This site on the Nudix hydrolase domain-containing protein from Arhodomonas aquaeolei poses a mixed chemical problem. An exposed strand edge and a hydrophobic patch lie among arginines, so a binder has to accommodate backbone hydrogen bonds, nonpolar surface and positive charge together. All structures and binding outcomes here were computed, and none was measured.

Target sequence: MSGGAHPGAPERLFVDHRGGIRRCPPGQSPRTRAGIHGVLTCNARVLLVRPPGGNWLELPGGGIDPGEDPTRALQRELREEAGVRVAGVELAATAEIAMQTRYYAANHDEYWHYDQTFRLIPLSGEPTLHPPEEHGHEVLWLPLAELHGEALHHLHRAALDRLLGLCT

Starting 73-residue minibinder: MEIYSLSKEAIKELKENPDEFIPELIELIKSPGLWSLRLRNGDLDISISGKTPEEIEKKLTKAIKKYIKKDKK

Here is the predicted structure of the unmutated complex.
């Protein structure tokens, strides 16, 4: 069932990557977006990336095209953003959460109904890091104990807290 | 703990219509496993925890109304 607007309903609130809250402008129609991100852990560390020009860390991942296999999308994003090459079978989740968020994507200047999956993937050993295929990304294995001290994408911090049972 | 900030416009809405704004805010931020919430902006710094969106809504409403009464003096 589509959720049509109720008569007299106000614009809805949206959250951005910094936890900033705003309303979608009245003339804009939010679009639906699906995404997947990997929470890859190894030796009490988590794989994070810093986007080009960004002063925050985030989980590797990105959008899933309609009909695209989510594991293949995650595999592609890991290669592109983090330079991590892992087989699809190694991306089997031990836990997964879904988040439906009204999200303002500042880098697109767009408002999304964002359907995200965060997949916890414990690895037995650190994979070899290659240069990320997308220029400008910084890649690091961050100790979990240090997460509280970092500027982290708002939604990704929420996902990490829930998947790993952290109080950061 | 998830930390949120409100634009100047959102703060104005919160102060003027807390009973309408707070349920909208809770609806935005609720998701499976919401355990704690911190709302920070300027002199506003409120931390709330709870096991259900309803519990958090009640606690936040109480804290915001207390803040509004102090701010209007």
């Amino acid at each position: 069932m589509s959720g049509g607007a109720h008569p007299g309903a106000p614009e809805r609130l949206f959250v951005d990557h910094r936890g900033g809250i705003r309303r979608c402008p009245p003339g804009q129609s939010p679009r639906t977006r699906a995404g997947i991100h990997g929470v890859l852990t190894c030796n009490a560390r988590v794989l994070l990336v810093r986007p080009p020009g960004g002063n925050w860390l985030e989980l590797p991942g990105g959008g899933i095209d309609p009909g695209e296999d989510p594991t293949r999308a995650l595999q592609r994003e890991l290669r592109e953003e983090a330079g991590v090459r892992v087989a699809g079978v190694e991306l089997a989740a031990t836990a997964e959460i879904a988040m439906q968020t009204r999200y303002y994507a500042a880098n697109h200047d767009e408002y999304w109904h964002y359907d995200q999956t965060f997949r916890l993937i414990p690895l037995s050993g650190e994979p070899t890091l290659h240069p990320p295929e997308e220029h400008g990304h910084e890649v690091l294995w961050l100790p979990l104990a240090e997460l509280h001290g970092e500027a982290l994408h708002h939604l990704h911090r929420a996902a990490l807290d829930r998947l790993l049972g952290l109080c950061t | 703990m998830e930390i949120y900030s409100l634009s100047k416009e959102a703060i104005k809405e919160l102060k003027e219509n807390p009973d309408e704004f707070i349920p909208e805010l809770i609806e935005l931020i609720k998701s499976p496993g919401l355990w704690s919430l911190r709302l920070r902006n300027g002199d506003l710094d409120i931390s709330i925890s709870g096991k259900t969106p309803e519990e958090i809504e009640k606690k936040l409403t109480k804290a915001i109304k207390k803040y509004i009464k102090k701010d209007k003096k």

The binder's first strand paired with target Gly19 and Ile21, while its second helix lay across target Leu13, Phe14 and Arg102. Below, residues belong to the binder unless marked as the target's.

## Step 1: Glu2, Glu27

p.Glu2Met with p.Glu27Asp gave a large predicted improvement in binding. On the first strand, Met2 gave up glutamate's salt bridge to target Arg162, kept contact with target Ala158 and reached target His154. In the second helix, Asp27 retained the bridge to target Arg102 but not Arg12. Added nonpolar contact may have outweighed the lost charge pairs, though neither substitution was tested alone. Both were carried forward.

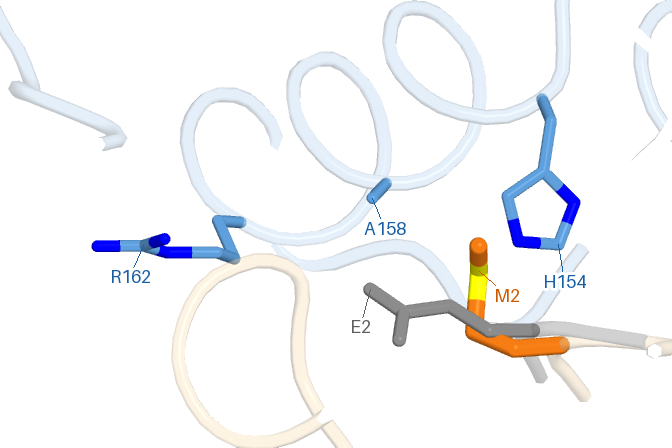
p.Glu2Met beside target His154, Ala158 and Arg162, with the old side chain gray, the new one orange and target residues blue. The close-ups each come from a single predicted structure, whose polar contacts are dashed; the text counts only contacts that most of the models share.

## Step 2: Ser7, Ala10, Pro32

The p.Ser7Leu, p.Ala10Glu, p.Pro32Tyr variant was predicted to bind far worse than the best design so far. Leu7 touched target Arg22 but lacked serine's backbone pairing with target Ile21. Glu10 hydrogen-bonded to the backbone of target Arg23, and Tyr32 added target Val15 to its loop's contacts, while Leu28 lost target Phe14. The new contacts may not have compensated for the shortened strand pairing.

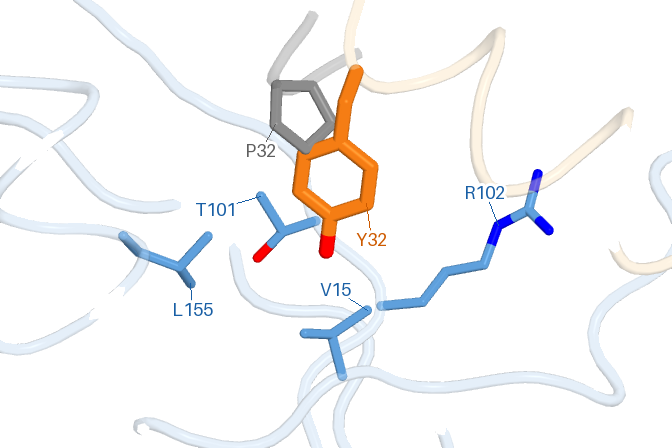
p.Pro32Tyr near target Val15, Thr101, Arg102 and Leu155, with the old binder laid onto the new pose.

## Step 3: Ile3

With p.Ile3His, the binder outperformed the best design so far in the prediction. Ile3 had only grazed the target, whereas His3 hydrogen-bonded through its backbone to target His154. Since the starting design had that bond with isoleucine, histidine probably helped indirectly, perhaps by settling the strand. It was kept.

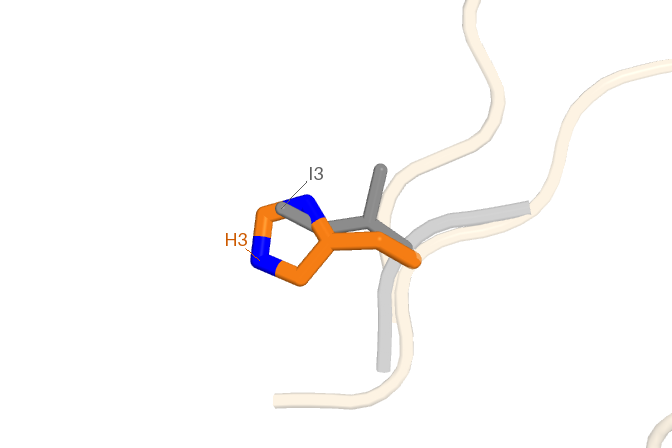
p.Ile3His, with no target residue close enough to be drawn.

## Step 4: Glu13, Phe21, Glu24

Together, p.Glu13Asp, p.Phe21Val and p.Glu24Asp appeared to improve modelled binding. In the first helix, Asp13 switched its salt bridge from target Arg23 to Arg12. In the second, Val21 met target Arg12 where phenylalanine had met target Leu13, and Leu25 now lay against target Leu13 and Ile21. Asp24 traded target Arg23 for a bridge to target Arg102 and hydrogen-bonded to the target Leu13 backbone. Smaller side chains may have let the helix seat more closely. All three were retained.

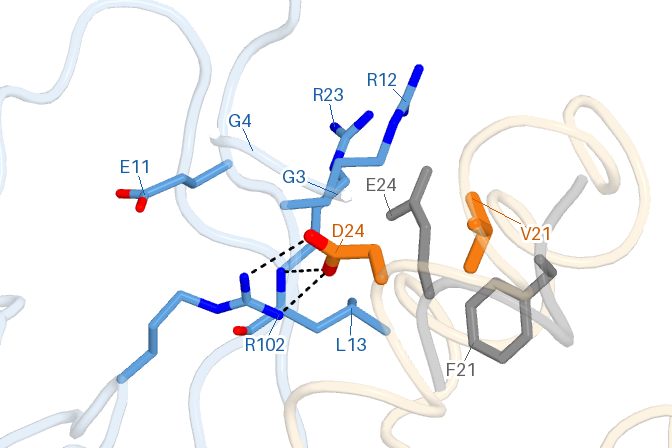
p.Glu24Asp and p.Phe21Val near target Arg12, Leu13, Arg23 and Arg102.

## Step 5: Tyr4, Leu28, Ser31

The predicted binding of the p.Tyr4Arg, p.Leu28Phe, p.Ser31Gly variant fell far below that of the best design so far. It could not be placed reliably on the target. Tyr4 and Leu28 had both covered target Val15 and Ile21, while Ser31 was peripheral. Charge or extra bulk on that hydrophobic patch could have been responsible, as could glycine loosening the helix.

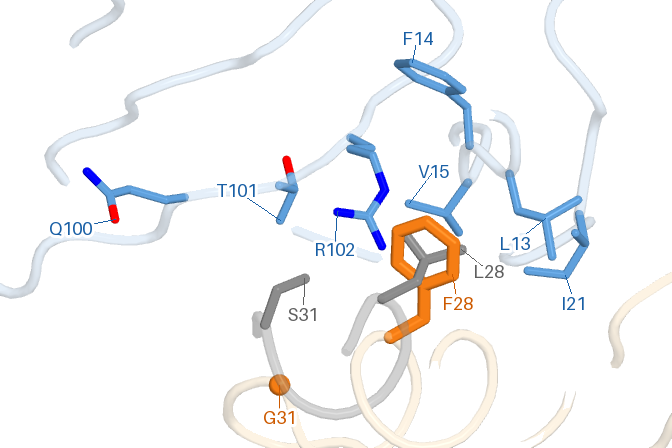
p.Leu28Phe and p.Ser31Gly with target Leu13, Phe14, Val15, Ile21, Thr101 and Arg102.

## Step 6: His3, Leu6, Asp13

The p.His3Val, p.Leu6Gln, p.Asp13Glu variant was expected to engage the target much less strongly than the best design so far. No dependable binding mode emerged. His3 had bonded to target His154, Leu6 had rested on target Ile21, and Asp13 had paired with target Arg12. Earlier designs tolerated Glu13, so suspicion fell more on the strand, particularly polar glutamine at a hydrophobic contact.

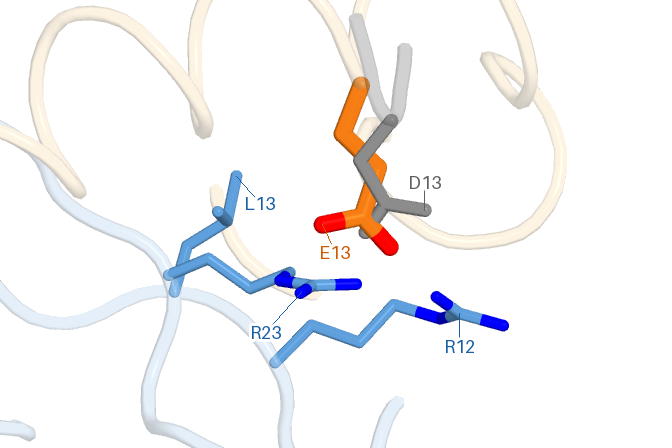
p.Asp13Glu, laid onto the earlier pose, near target Arg12, Leu13 and Arg23.

## Step 7: Met1, Leu6, Asn17

p.Met1Arg, p.Leu6Lys and p.Asn17Met together caused a severe predicted impairment. The complex was too uncertain to interpret. Met1 and Asn17, both in loops, had hardly met the target. Lysine in place of the leucine on target Ile21 was a plausible cause, as was added positive charge near so many arginines.

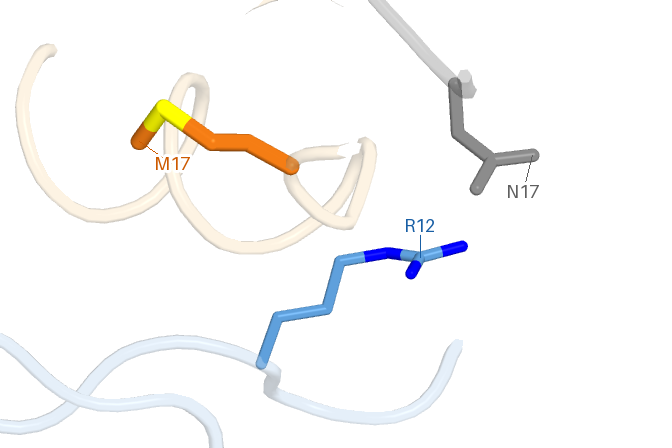
p.Asn17Met, laid onto the earlier pose, near target Arg12.

## Step 8: Ser31

The p.Ser31Ala variant was predicted to bind about as well as the best design so far. Serine had skimmed target Met99 to Thr101 from the end of the second helix. Alanine settled against target Thr101, and Glu20 gained a bridge to target Arg12. The hydroxyl seemed dispensable, but Ser31 stayed.

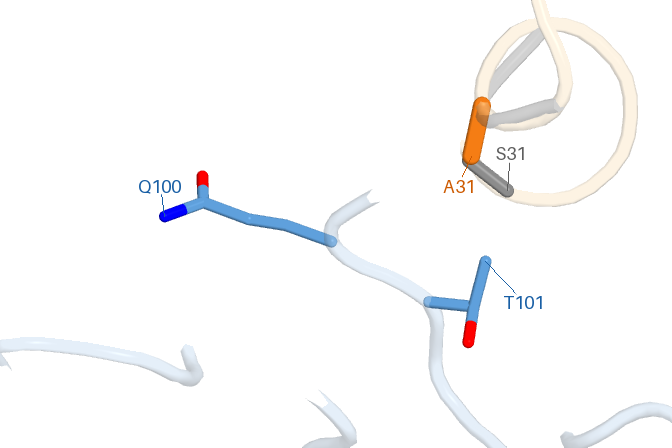
p.Ser31Ala beside target Gln100 and Thr101.

## Step 9: Tyr4, Leu39

Carrying p.Tyr4Leu and p.Leu39Ile, the binder fell far short of the best design so far in predicted binding. Leu4 still reached target Ile21 and His154 and added target Gly19, but missed target Val15. On the second strand, Ile39 lost leucine's faint contact with target Ile21. The backbone bonds from His3 and Pro32 to the target also disappeared. The aromatic ring may have braced this region, although the substitutions were not separated.

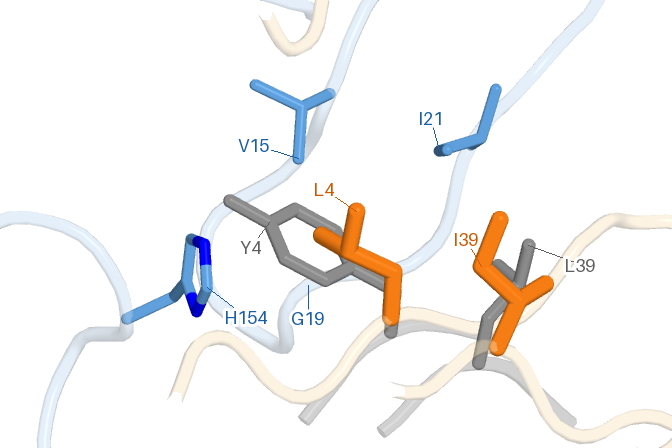
p.Tyr4Leu and p.Leu39Ile with target Val15, Gly19, Ile21 and His154.

## Step 10: Asp24, Leu39

p.Asp24Ser with p.Leu39Phe appeared to leave computed binding unchanged. Ser24 kept the hydrogen bond to the target Leu13 backbone and replaced the salt bridge to target Arg102 with a hydrogen bond. Phe39 remained marginal, and Glu20 paired with target Arg12. A small polar residue therefore seemed adequate at position 24 in this context. Neither substitution was adopted.

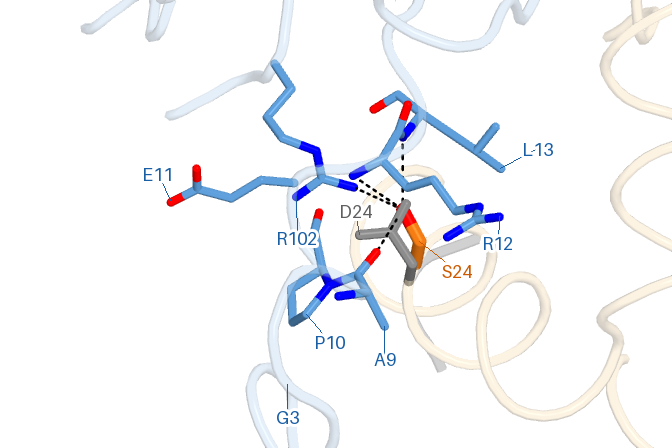
p.Asp24Ser among target Pro10, Arg12, Leu13 and Arg102.

## Step 11: Leu6

The p.Leu6Met variant's predicted binding matched that of the best design so far. Methionine lay against target Ile21 as leucine had, and Ala10 picked up target Arg22. A flexible hydrophobic side chain of similar size apparently did the same job. Leu6 remained.

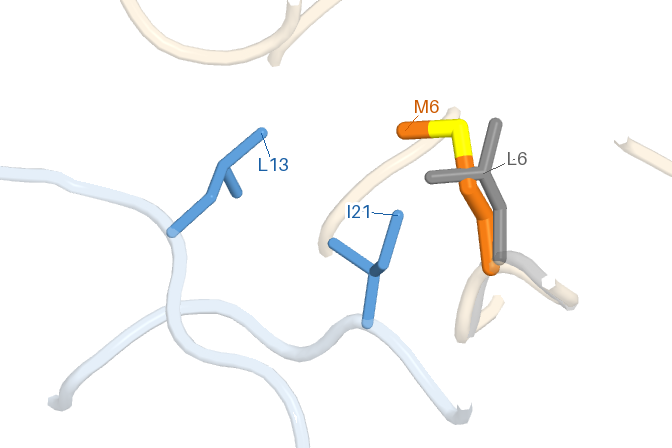
p.Leu6Met beside target Leu13 and Ile21.

## Step 12: Ser5, Asp24

The p.Ser5Gln, p.Asp24Lys variant engaged the target far more weakly in the prediction than the best design so far. Its position on the target was unresolved. Ser5 had paired backbone to backbone with target Gly19 and Ile21, which glutamine could also do in principle. Lysine, however, put positive charge where aspartate had sat between target Arg12 and Arg102, making repulsion a reasonable guess.

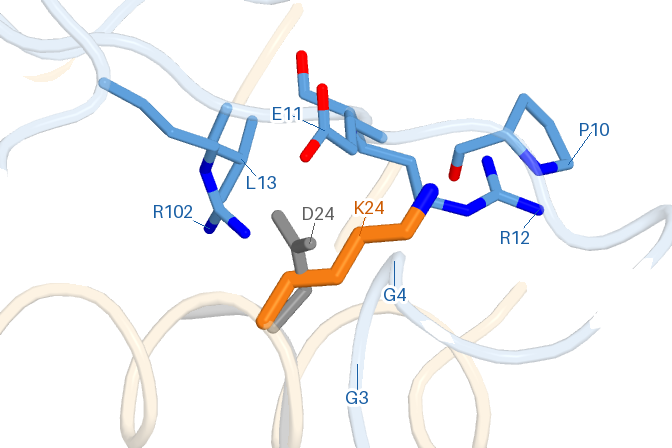
p.Asp24Lys, laid onto the earlier pose, near target Arg12, Leu13 and Arg102.

## Step 13: Pro32

p.Pro32Glu produced a large predicted impairment. Proline, in the loop after the second helix, had contacted target Met99 and Leu155 and bonded through its backbone to target Arg162. Of these, glutamate kept only target Leu155, while gaining a hydrogen bond to target His154. A carboxylate probably suited this partly nonpolar spot poorly, despite the target's many arginines.

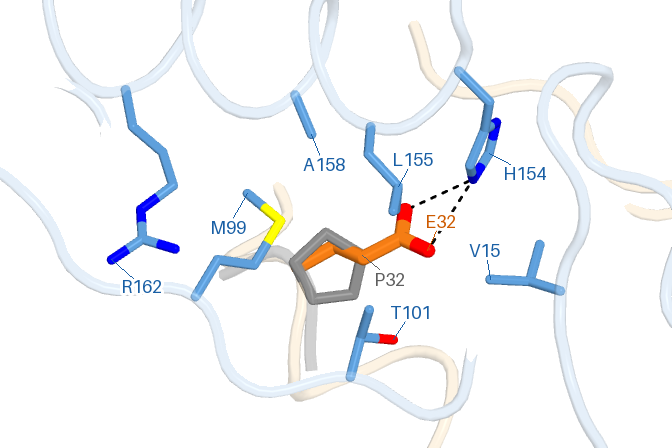
p.Pro32Glu among target Met99, His154, Leu155 and Arg162.

## Step 14: Leu6

The p.Leu6Phe variant was predicted to bind worse than the best design so far. Phenylalanine still touched target Ile21 and Ala10 gained contacts, but Leu25 lost target Ile21, Ser7 lost target Arg22 and Pro32 lost target Met99. Given that methionine was tolerated, the rigid, bulkier ring may have displaced its neighbours.

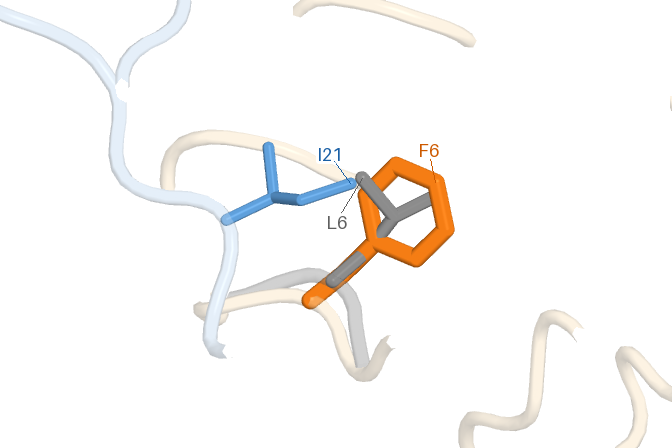
p.Leu6Phe beside target Ile21.

## Step 15: Glu20

With p.Glu20Ala, the binder was modelled to perform like the best design so far. Both residues only brushed target Arg12 from the second helix, so the charge appeared to contribute little. Glu20 was left in place.

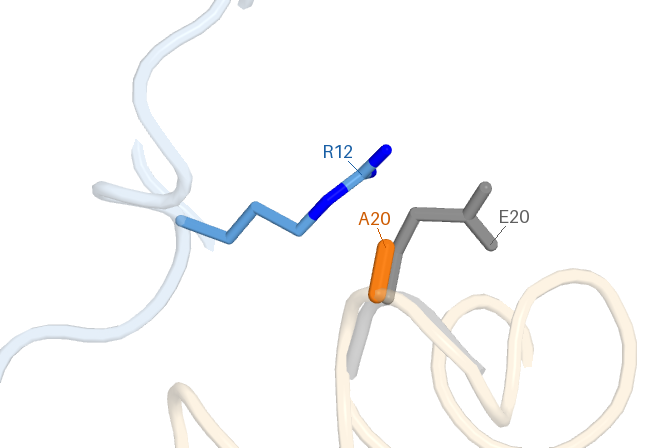
p.Glu20Ala near target Arg12.

## Step 16: Glu20, Leu25

p.Glu20Gln with p.Leu25Glu appeared to impair predicted binding severely. The variant had no trustworthy docked arrangement. Because position 20 had tolerated losing its charge, the likelier cause was Glu25, a carboxylate replacing the leucine against target Leu13 and Ile21.

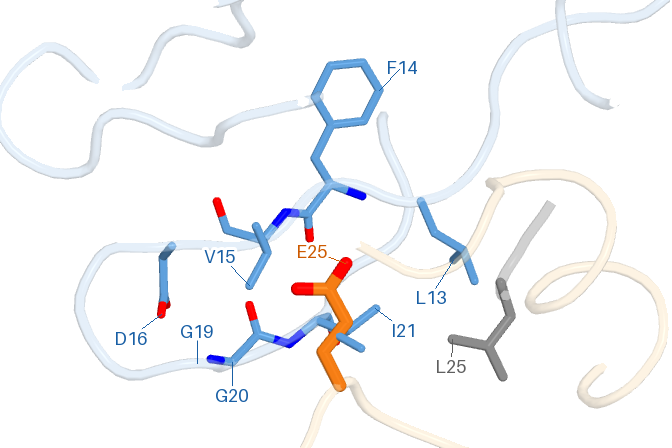
p.Leu25Glu, laid onto the earlier pose, near target Leu13, Val15 and Ile21.

## Step 17: Ile11, Val21, Pro32

The p.Ile11Tyr, p.Val21Phe, p.Pro32Ile variant paralleled the best design so far in predicted binding. Position 11, in the first helix, made no lasting target contact with either residue. Phe21 shifted from target Arg12 to Leu13, while Leu25 lost target Leu13 and Ile21, suggesting that the two could cover for each other. Unlike glutamate, Ile32 preserved the backbone bond to target Arg162 along with the target Leu155 contact. None was carried forward.

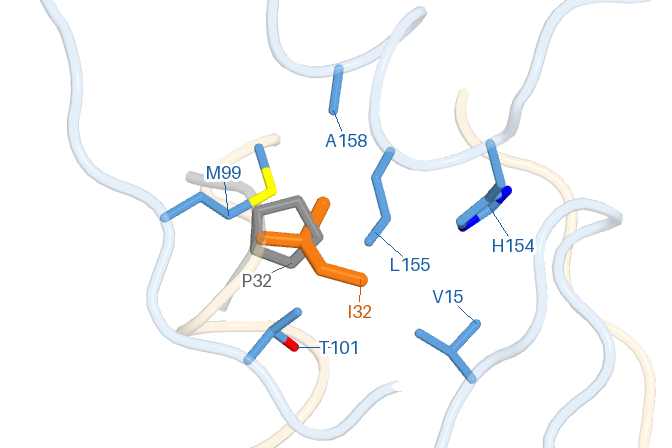
p.Pro32Ile near target Met99, His154, Leu155 and Ala158.

## What this target wants

The best design overall came from step 4 and carried p.Glu2Met, p.Ile3His, p.Glu13Asp, p.Phe21Val, p.Glu24Asp and p.Glu27Asp. It had a confidently modelled interface and was predicted to bind far better than the start.

Final sequence: MMHYSLSKEAIKDLKENPDEVIPDLIDLIKSPGLWSLRLRNGDLDISISGKTPEEIEKKLTKAIKKYIKKDKK

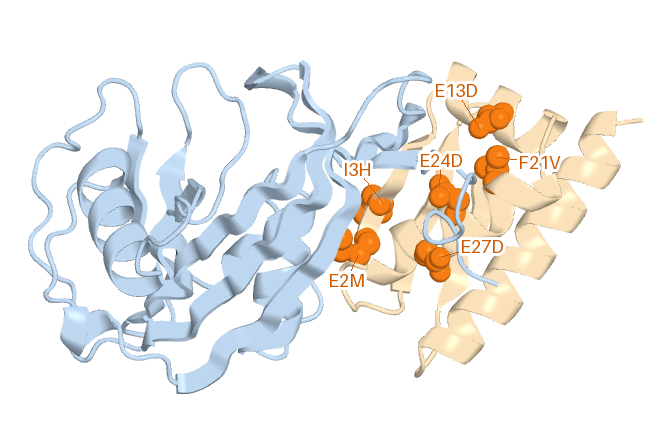
The final complex, with the target pale blue, the binder pale orange and side chains that differ from the start as orange spheres.

The predictions favored a first strand paired through Ser5 and Ser7 with target Gly19 and Ile21, with Met2 and His3 toward target His154. Over target Leu13, Val15 and Ile21, they favored a hydrophobic cluster of Tyr4, leucine or methionine at 6, Leu25 and Leu28. Short acids at 13 and 24 suited target Arg12 and Arg102, though serine also served at 24. Position 32 did best with a compact nonpolar residue, while 20 and 31 accepted alanine.

The predictions argued against phenylalanine at 6 and glutamate at 32. From combined substitutions only, they also discouraged replacing Tyr4, putting polar or charged residues in the hydrophobic cluster, and placing lysine at 24.